# Shaping a minibinder for a Rouxiella DUF5405 protein

The starting design is a 67-residue minibinder that lays two helices and two strands against a mostly helical surface of its target, a DUF5405 family protein from Rouxiella.

Target sequence, possibly one domain of the protein: MPKSAQDEIKYAFKDCQKIAITDAYFVVLNKGSFVLAQKVINKEDGREYLSTYAVYQNLVSLLNDFVHRSVSELIYNKQKTTAKDLTAALSRLGGLCESVMDKLNKEVAQ

Starting binder: MNIFDFVEEEIEEIKDPEERRKHRRRLRFLMLIQAQPSVENVRFVARRIGPREYELFPEPIPPEELQ

Computed backbone of the complex, before any changes:
């Protein structure tokens, strides 16, 4: 999570807990809902903010759509691949999802 | 063959037990997540085009398989 002046990402959904999936995608916990947000940089001032992609009733639905987007981008950018590269890519996505679940459990358990 | 089943087979060929277990765990978690309905209603499949080289395709999920 970036440590910018005034924590711009935190301000966009102030009072909401945020969990990074990648440098570009975040889960925002908003009053019982889960928001899949994408980090966007304002071209005029370089400030970062979170843009809502979608809102979900549960985390697993959010992660499912995040994975779907990620695999679709993989296919769009590199339709032909090797067994090794595909395995590494899918394993990485699984690891990202696990990390989000672990971070959520830590945040809630407090 | 869908990409998740294919990758599961590839993971079992990994010789290092620690790496194999790590990848197995991560793929199984990913497949559990993918068992949920998706807004896009698409699954991903692989077609072999050479030795350990594959072409990936999105494939529509038939409405009768949606949950």
């Amino acid at each position: 999570m970036p440590k910018s002046a005034q924590d711009e990402i935190k301000y966009a959904f102030k009072d909401c807990q945020k969990i990074a999936i990648t440098d570009a995608y975040f889960v925002v916990l908003n009053k019982g809902s889960f928001v899949l947000a994408q980090k966007v940089i304002n071209k005029e001032d370089g400030r970062e903010y979170l843009s809502t992609y979608a809102v979900y009733q549960n985390l697993v639905s959010l992660l499912n759509d995040f994975v779907h987007r990620s695999v679709s981008e993989l296919i769009y950018n590199k339709q032909k691949t090797t067994a090794k590269d595909l395995t590494a890519a899918l394993s990485r996505l699984g690891g990202l999802c696990e990390s989000v679940m672990d971070k959520l459990n830590k945040e809630v358990a407090q | 063959m869908n990409i998740f089943d294919f990758v599961e087979e590839e993971i079992e060929e990994i010789k290092d037990p620690e790496e194999r277990r790590k990848h197995r765990r991560r793929l199984r978690f990913l497949m559990l997540i993918q068992a949920q309905p998706s807004v896009e209603n698409v699954r991903f499949v692989a077609r072999r085009i050479g030795p350990r080289e594959y072409e990936l395709f999105p494939e529509p999920i038939p409405p009768e398989e949606l949950q």

The binder's first helix covers target A83, L86, T87 and L90, while its second reaches across target V67, G94, C97 and E98. A binder loop hydrogen-bonds around target N64 and H68. The first strand rests against the target helix carrying I75, and the second pairs with the target loop at Q79 and T81.

All structures and binding effects described here are computed, so however plausible, they remain unmeasured predictions. Each design is made from, and compared with, the best one so far, called the parent sequence.

## E53R and Y54R

What happens with adjacent arginines in the second strand? The predicted effect is strongly negative. Binder E53 only grazes the target loop, whereas Y54 pairs with the backbone of target T81 and rests on A83. The mutant cannot be placed reliably, and neither mutation can be blamed alone.

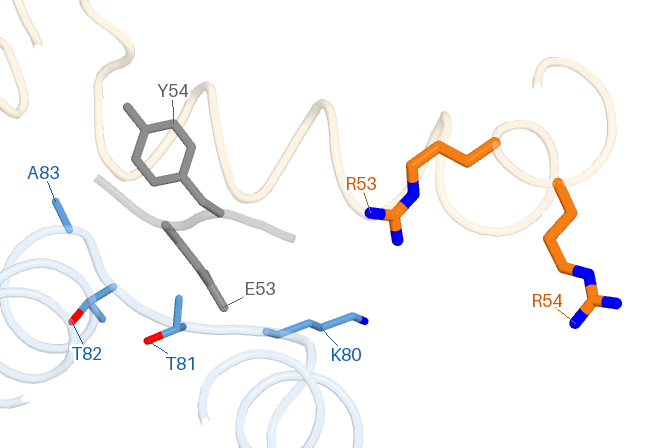
E53R and Y54R overlaid on the parent's pose near target K80 to A83, with old side chains gray, new ones orange and target residues blue. The close-ups each come from a single predicted structure, whose polar contacts are dashed; the text follows the consensus of the predictions, so the two can differ.

## E10L

How does leucine fare at position 10 in the first helix? It is predicted to be harmful. Both side chains lie against target A83. Elsewhere, binder F6 loses that alanine, while F4 gains target V67 and new hydrogen bonds reach target D65 and Q79. These contacts do not explain the decline.

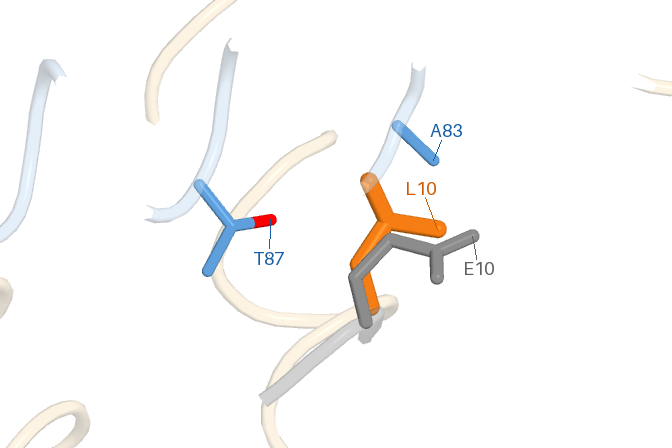
E10L beside target A83 and T87.

## P58I

What does isoleucine do in place of the second strand's proline? This design is predicted to bind more tightly and becomes the parent sequence. Proline scarcely reaches target I75, but isoleucine settles against S72, I75 and Y76. Covering this largely hydrophobic patch probably outweighs the loss of binder Q34's hydrogen bond to the target N64 backbone.

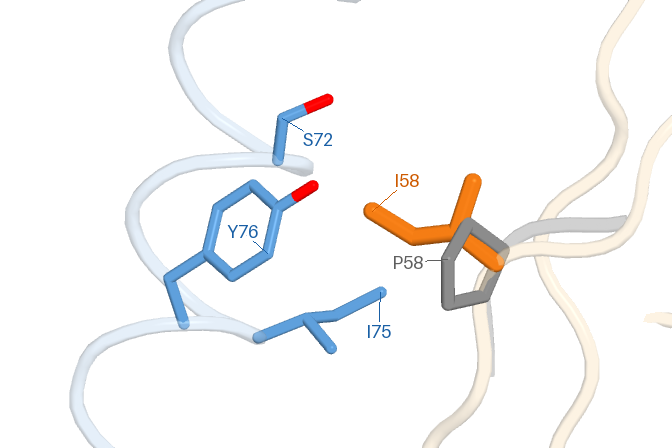
P58I with target S72, I75 and Y76.

## R52W

What if tryptophan replaces the arginine just before the second strand? The mutation is predicted to be very harmful. Binder R52 shares a backbone hydrogen bond with target A83, and the mutant has no dependable pose. Tryptophan could in principle make the same bond, so the cause is unclear.

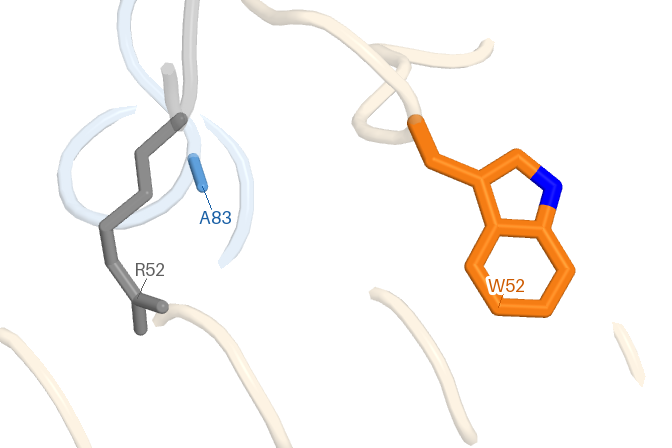
R52W laid onto the parent's pose beside target A83.

## L30I and E55P

How do an isoleucine in the second helix and a proline in the second strand combine? Binding is predicted to be much weaker, with no trustworthy placement. In the parent, L30 nestles among target V67, L90, L93 and G94, and E55 touches target K80. Isoleucine branches nearer the backbone and may fit poorly, or proline may distort the strand.

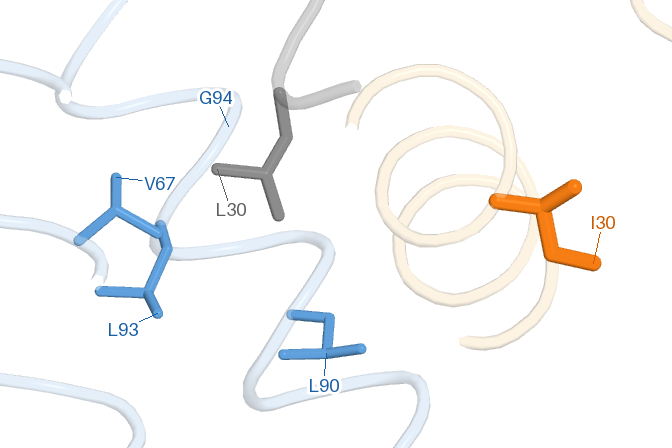
L30I superimposed on the parent's pose among target V67, L90, L93 and G94.

## I3L and P37W

What follows from leucine in the first helix and tryptophan in the loop after the second? The predicted effect is large and negative. Position 3 keeps target L90 and adds L86, but position 37 loses its backbone hydrogen bond to target N64. Binder Q34 and R52 also lose hydrogen bonds, although I33 gains one. Trading rigid proline for a bulky ring may unsettle the loop, but neither mutation is tested alone.

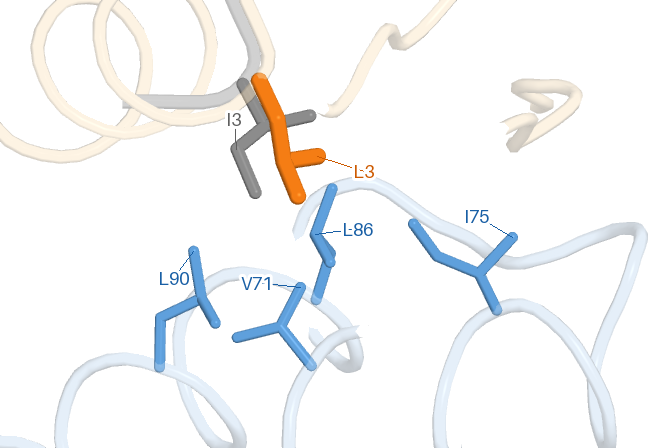
I3L near target V71, I75, L86 and L90.

## L56N and I58T

How does the second strand respond to small polar side chains? The pair is predicted to be very harmful. Binder L56 sits against target I75, T81 and L86, and I58 covers target S72, I75 and Y76. No reliable complex emerges after the swap, plausibly because these surfaces need hydrophobic partners.

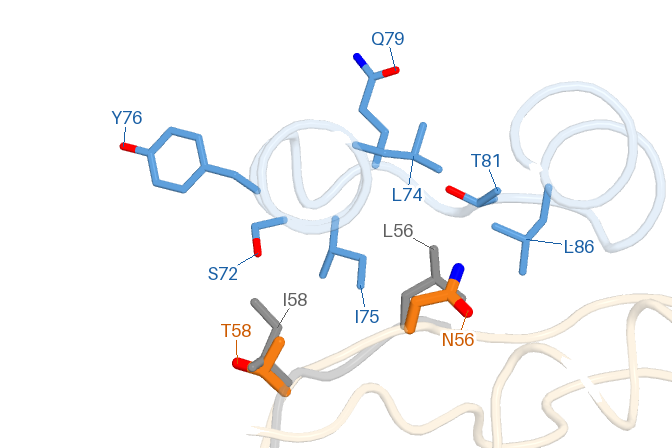
L56N and I58T with target S72, I75, Y76, T81 and L86.

## L27I

Does the branching of position 27 in the second helix matter? This mutation is predicted to be harmless. Either side chain touches target L90, and binder Q34 regains its bond to the target N64 backbone. With no clear advantage, the parent sequence stays.

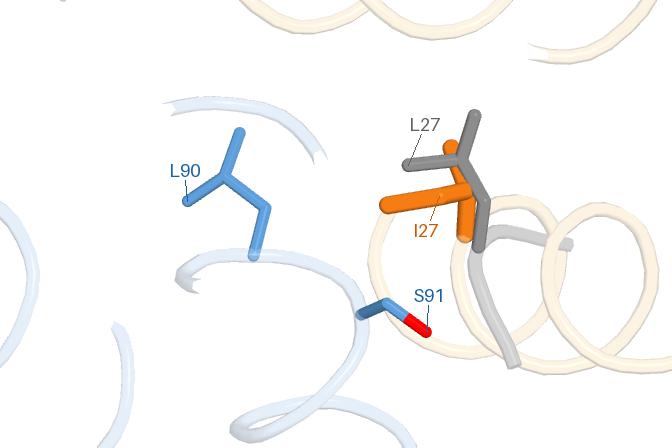
L27I next to target L90 and S91.

## Y54L

What about leucine for the second strand's tyrosine? The predicted effect is positive, and Y54L joins P58I in the parent sequence. The backbone bond to target T81 survives, while packing spreads from A83 to include T81 and T82. Leucine seems to fit this loop more closely than the aromatic ring, even though binder R52 loses its backbone bond to target A83.

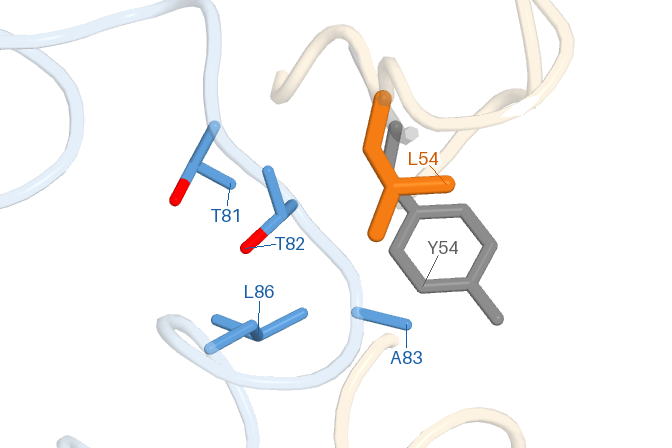
Y54L with target T81, T82, A83 and L86.

## Q36V

What does valine change at loop position 36? Predicted binding is about the same, and the mutation is not kept. Like glutamine, valine touches target V60 and bonds to N64 through its own backbone, so the amide side chain appears dispensable. Binder P37 loses its bond to target N64 at no evident cost.

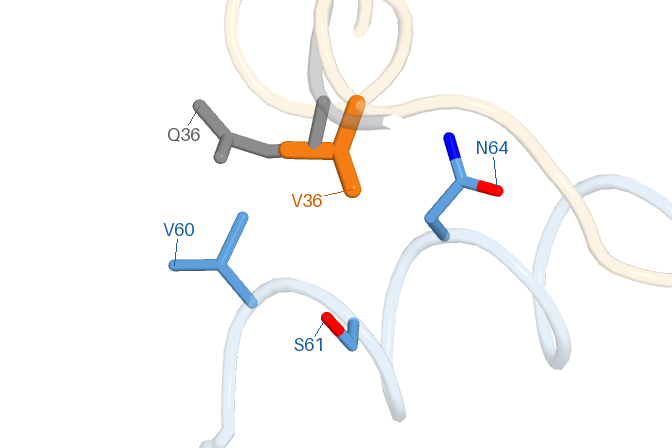
Q36V near target V60, S61 and N64.

## E40D

What if the acidic side chain at loop position 40 is shortened? The predicted effect is neutral, leaving the parent sequence in place. Glutamate only brushes target Y53 and H68, whereas aspartate rests on H68 and hydrogen-bonds to it. Binder Q34, P37 and S38 lose hydrogen bonds, which may cancel the gain.

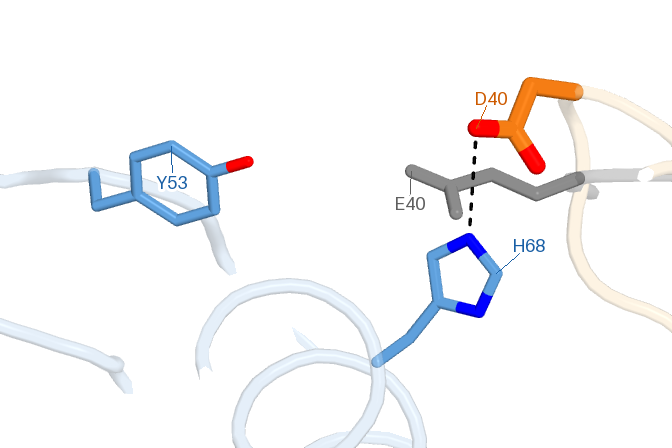
E40D with target Y53 and H68.

## L56F

How does phenylalanine fare at strand position 56? The design is predicted to bind far more weakly. The residue keeps target I75, T81 and the backbone bond to Q79, but trades target L86 for L74. Binder L54 also stops packing against target T81, and binder F6 leaves target A83. The larger ring may disturb a close fit, suggesting that hydrophobicity alone is insufficient.

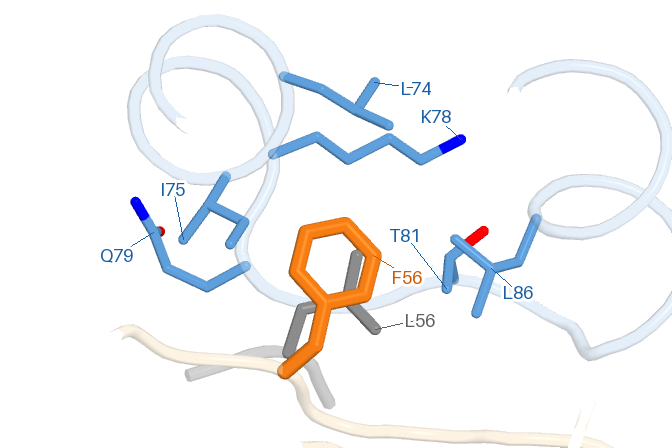
L56F among target L74, I75, Q79, T81 and L86.

## Q34N

What does a shorter amide do at the end of the second helix? It is predicted to be harmless, though it is not carried forward. Glutamine hydrogen-bonds to target N64 and H68, while asparagine hardly reaches N64 and V67. Those bonds apparently contribute little net benefit.

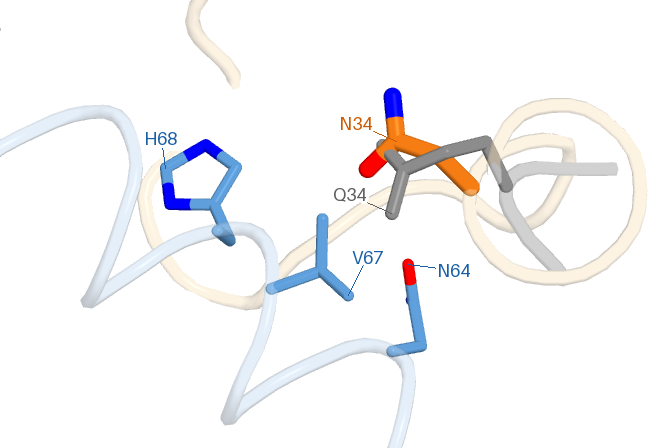
Q34N facing target N64, V67 and H68.

## H23S and R26K

What happens when serine and lysine enter the second helix together? The predicted effect is negative. Binder H23 rests on target S91 and hydrogen-bonds to it, whereas serine only skims it. Lysine keeps arginine's contacts with target S91, G94 and G95. The lost hold on S91 may matter, as may hydrogen bonds lost by binder Q34 and S38, but this pair cannot separate the causes.

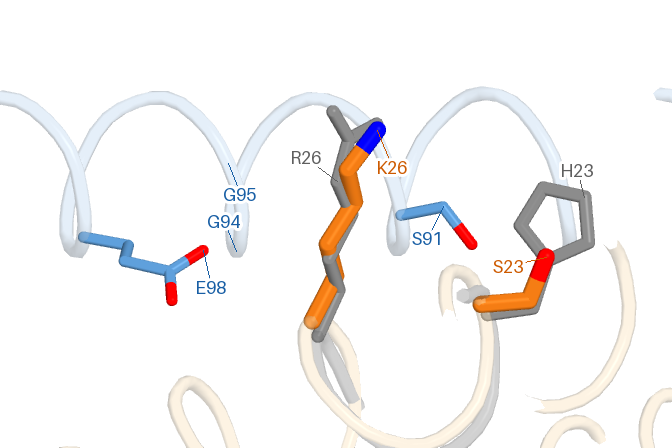
H23S and R26K along target S91, G94, G95 and E98.

## F57L

Does it matter whether strand position 57 is aromatic? Leucine leaves predicted binding essentially unchanged, and the parent sequence stands. Both residues make only glancing contact with target I75, so there is probably little to gain or lose.

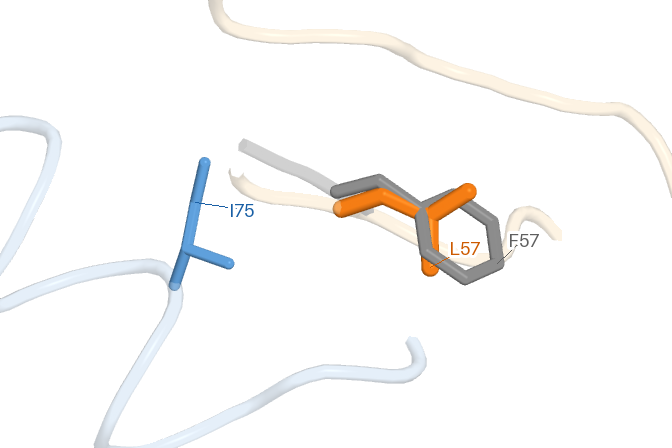
F57L beside target I75.

## E55S and I58Q

How do serine and glutamine affect the second strand? Together they are predicted to be very harmful, leaving the binder's position uncertain. In the parent, E55 is only marginally in contact with target Q79 and K80, while I58 covers target S72 and I75. Losing isoleucine is therefore the likelier cause, though it is not isolated.

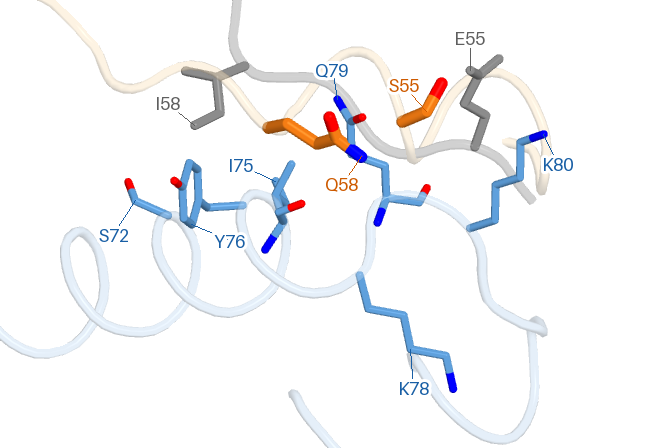
E55S and I58Q overlaid on the parent's pose near target S72, I75, Q79 and K80.

## L56E

What if strand position 56 carries a charge? The predicted effect is strongly negative, and no convincing pose is found. Leucine fills the space between target I75, T81 and L86. Glutamate would probably have to shed water in these largely nonpolar surroundings with little compensation.

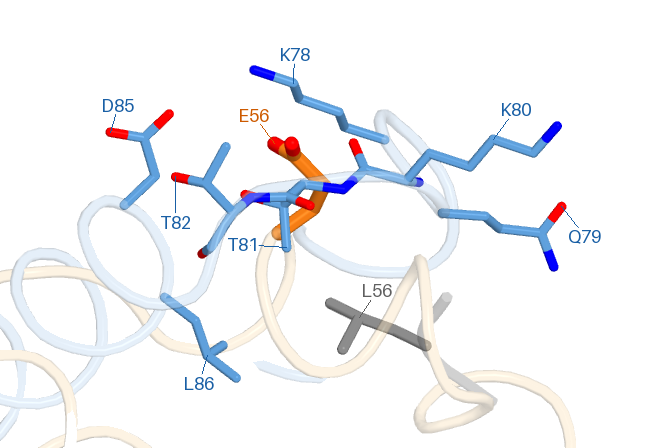
L56E laid onto the parent's pose near target Q79, T81, D85 and L86.

## R26K

What does lysine at position 26 do alone? The design is predicted to bind more weakly, so this mutation carries a cost without H23S. Both side chains lie over target S91, G94 and G95, and the contacts offer no explanation. Arginine's flat guanidinium group may cover the glycines better.

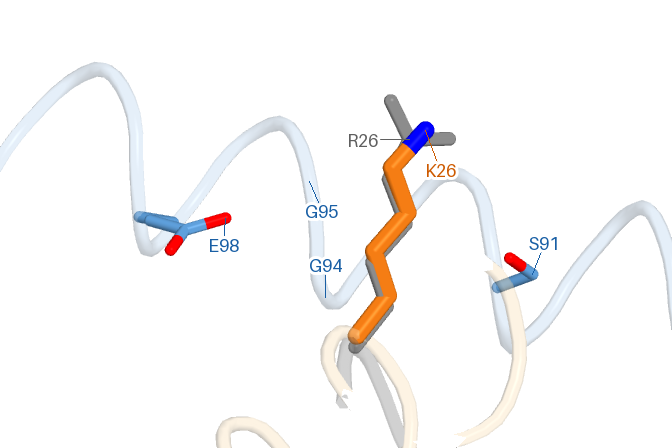
R26K with target S91, G94, G95 and E98.

## F29L and Q34K

How do leucine and lysine fare as a pair in the second helix? They are predicted to be helpful, and both enter the parent sequence. L29 retains phenylalanine's contacts with target C97, E98 and M101. K34 keeps the hydrogen bonds to target N64 and H68 and adds packing against V67. Binder R26 gains a salt bridge to target E98 and binder E40 engages target H68, while binder S38 loses its bond to target D65. The added contacts may explain the gain, but neither mutation can take sole credit.

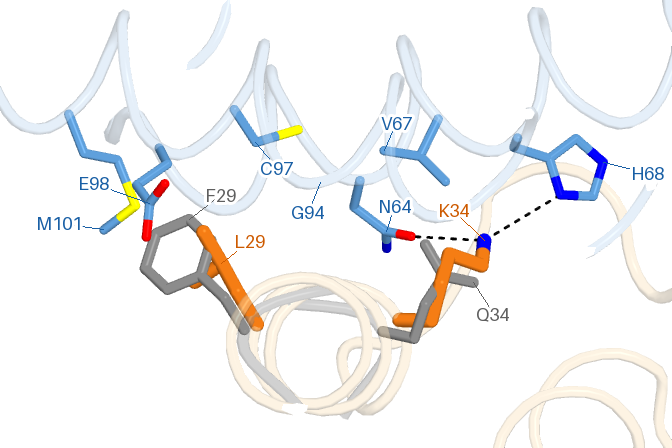
F29L and Q34K with target N64, V67, H68, C97, E98 and M101.

## The resulting design

The best design overall carries F29L, Q34K, Y54L and P58I. It is predicted to bind much more tightly than the start, with a confidently modelled interface.

Final binder: MNIFDFVEEEIEEIKDPEERRKHRRRLRLLMLIKAQPSVENVRFVARRIGPRELELFIEPIPPEELQ

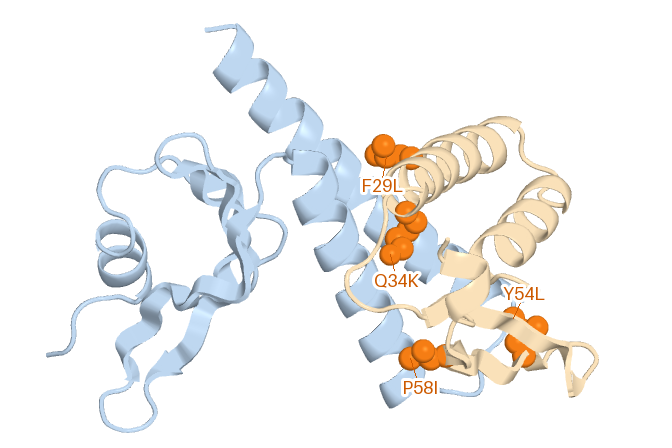
The whole final complex, with the target pale blue, the binder pale orange and side chains that differ from the start as orange spheres.

## What this target wants from a binder

The predictions favor aliphatic side chains at alternating positions of the binder's second strand: leucine at 54 against target T81 to A83, leucine at 56 between target I75 and L86, and isoleucine at 58 over target S72 and I75. Backbone hydrogen bonds to target Q79 and T81 align this strand.

In the helices, hydrophobic binder residues I3, F4, V7, L30 and I33 cover the target surface around L86, L90, V67 and C97, and binder F44 in the first strand adds a ring against target V71 and I75, though none is tested alone. The predictions prefer glutamate to leucine at binder position 10, arginine to lysine at 26, and the combination of leucine at 29 with lysine at 34. Binder positions 27, 36, 40 and 57 tolerate the mutations tried.

The predictions argue against glutamate or phenylalanine at 56, tryptophan at 52, and paired mutations that make 54, 56 or 58 more polar. They also disfavor L30I with E55P and I3L with P37W. Overall, they reward well-fitted hydrophobic packing more consistently than an extra hydrogen bond.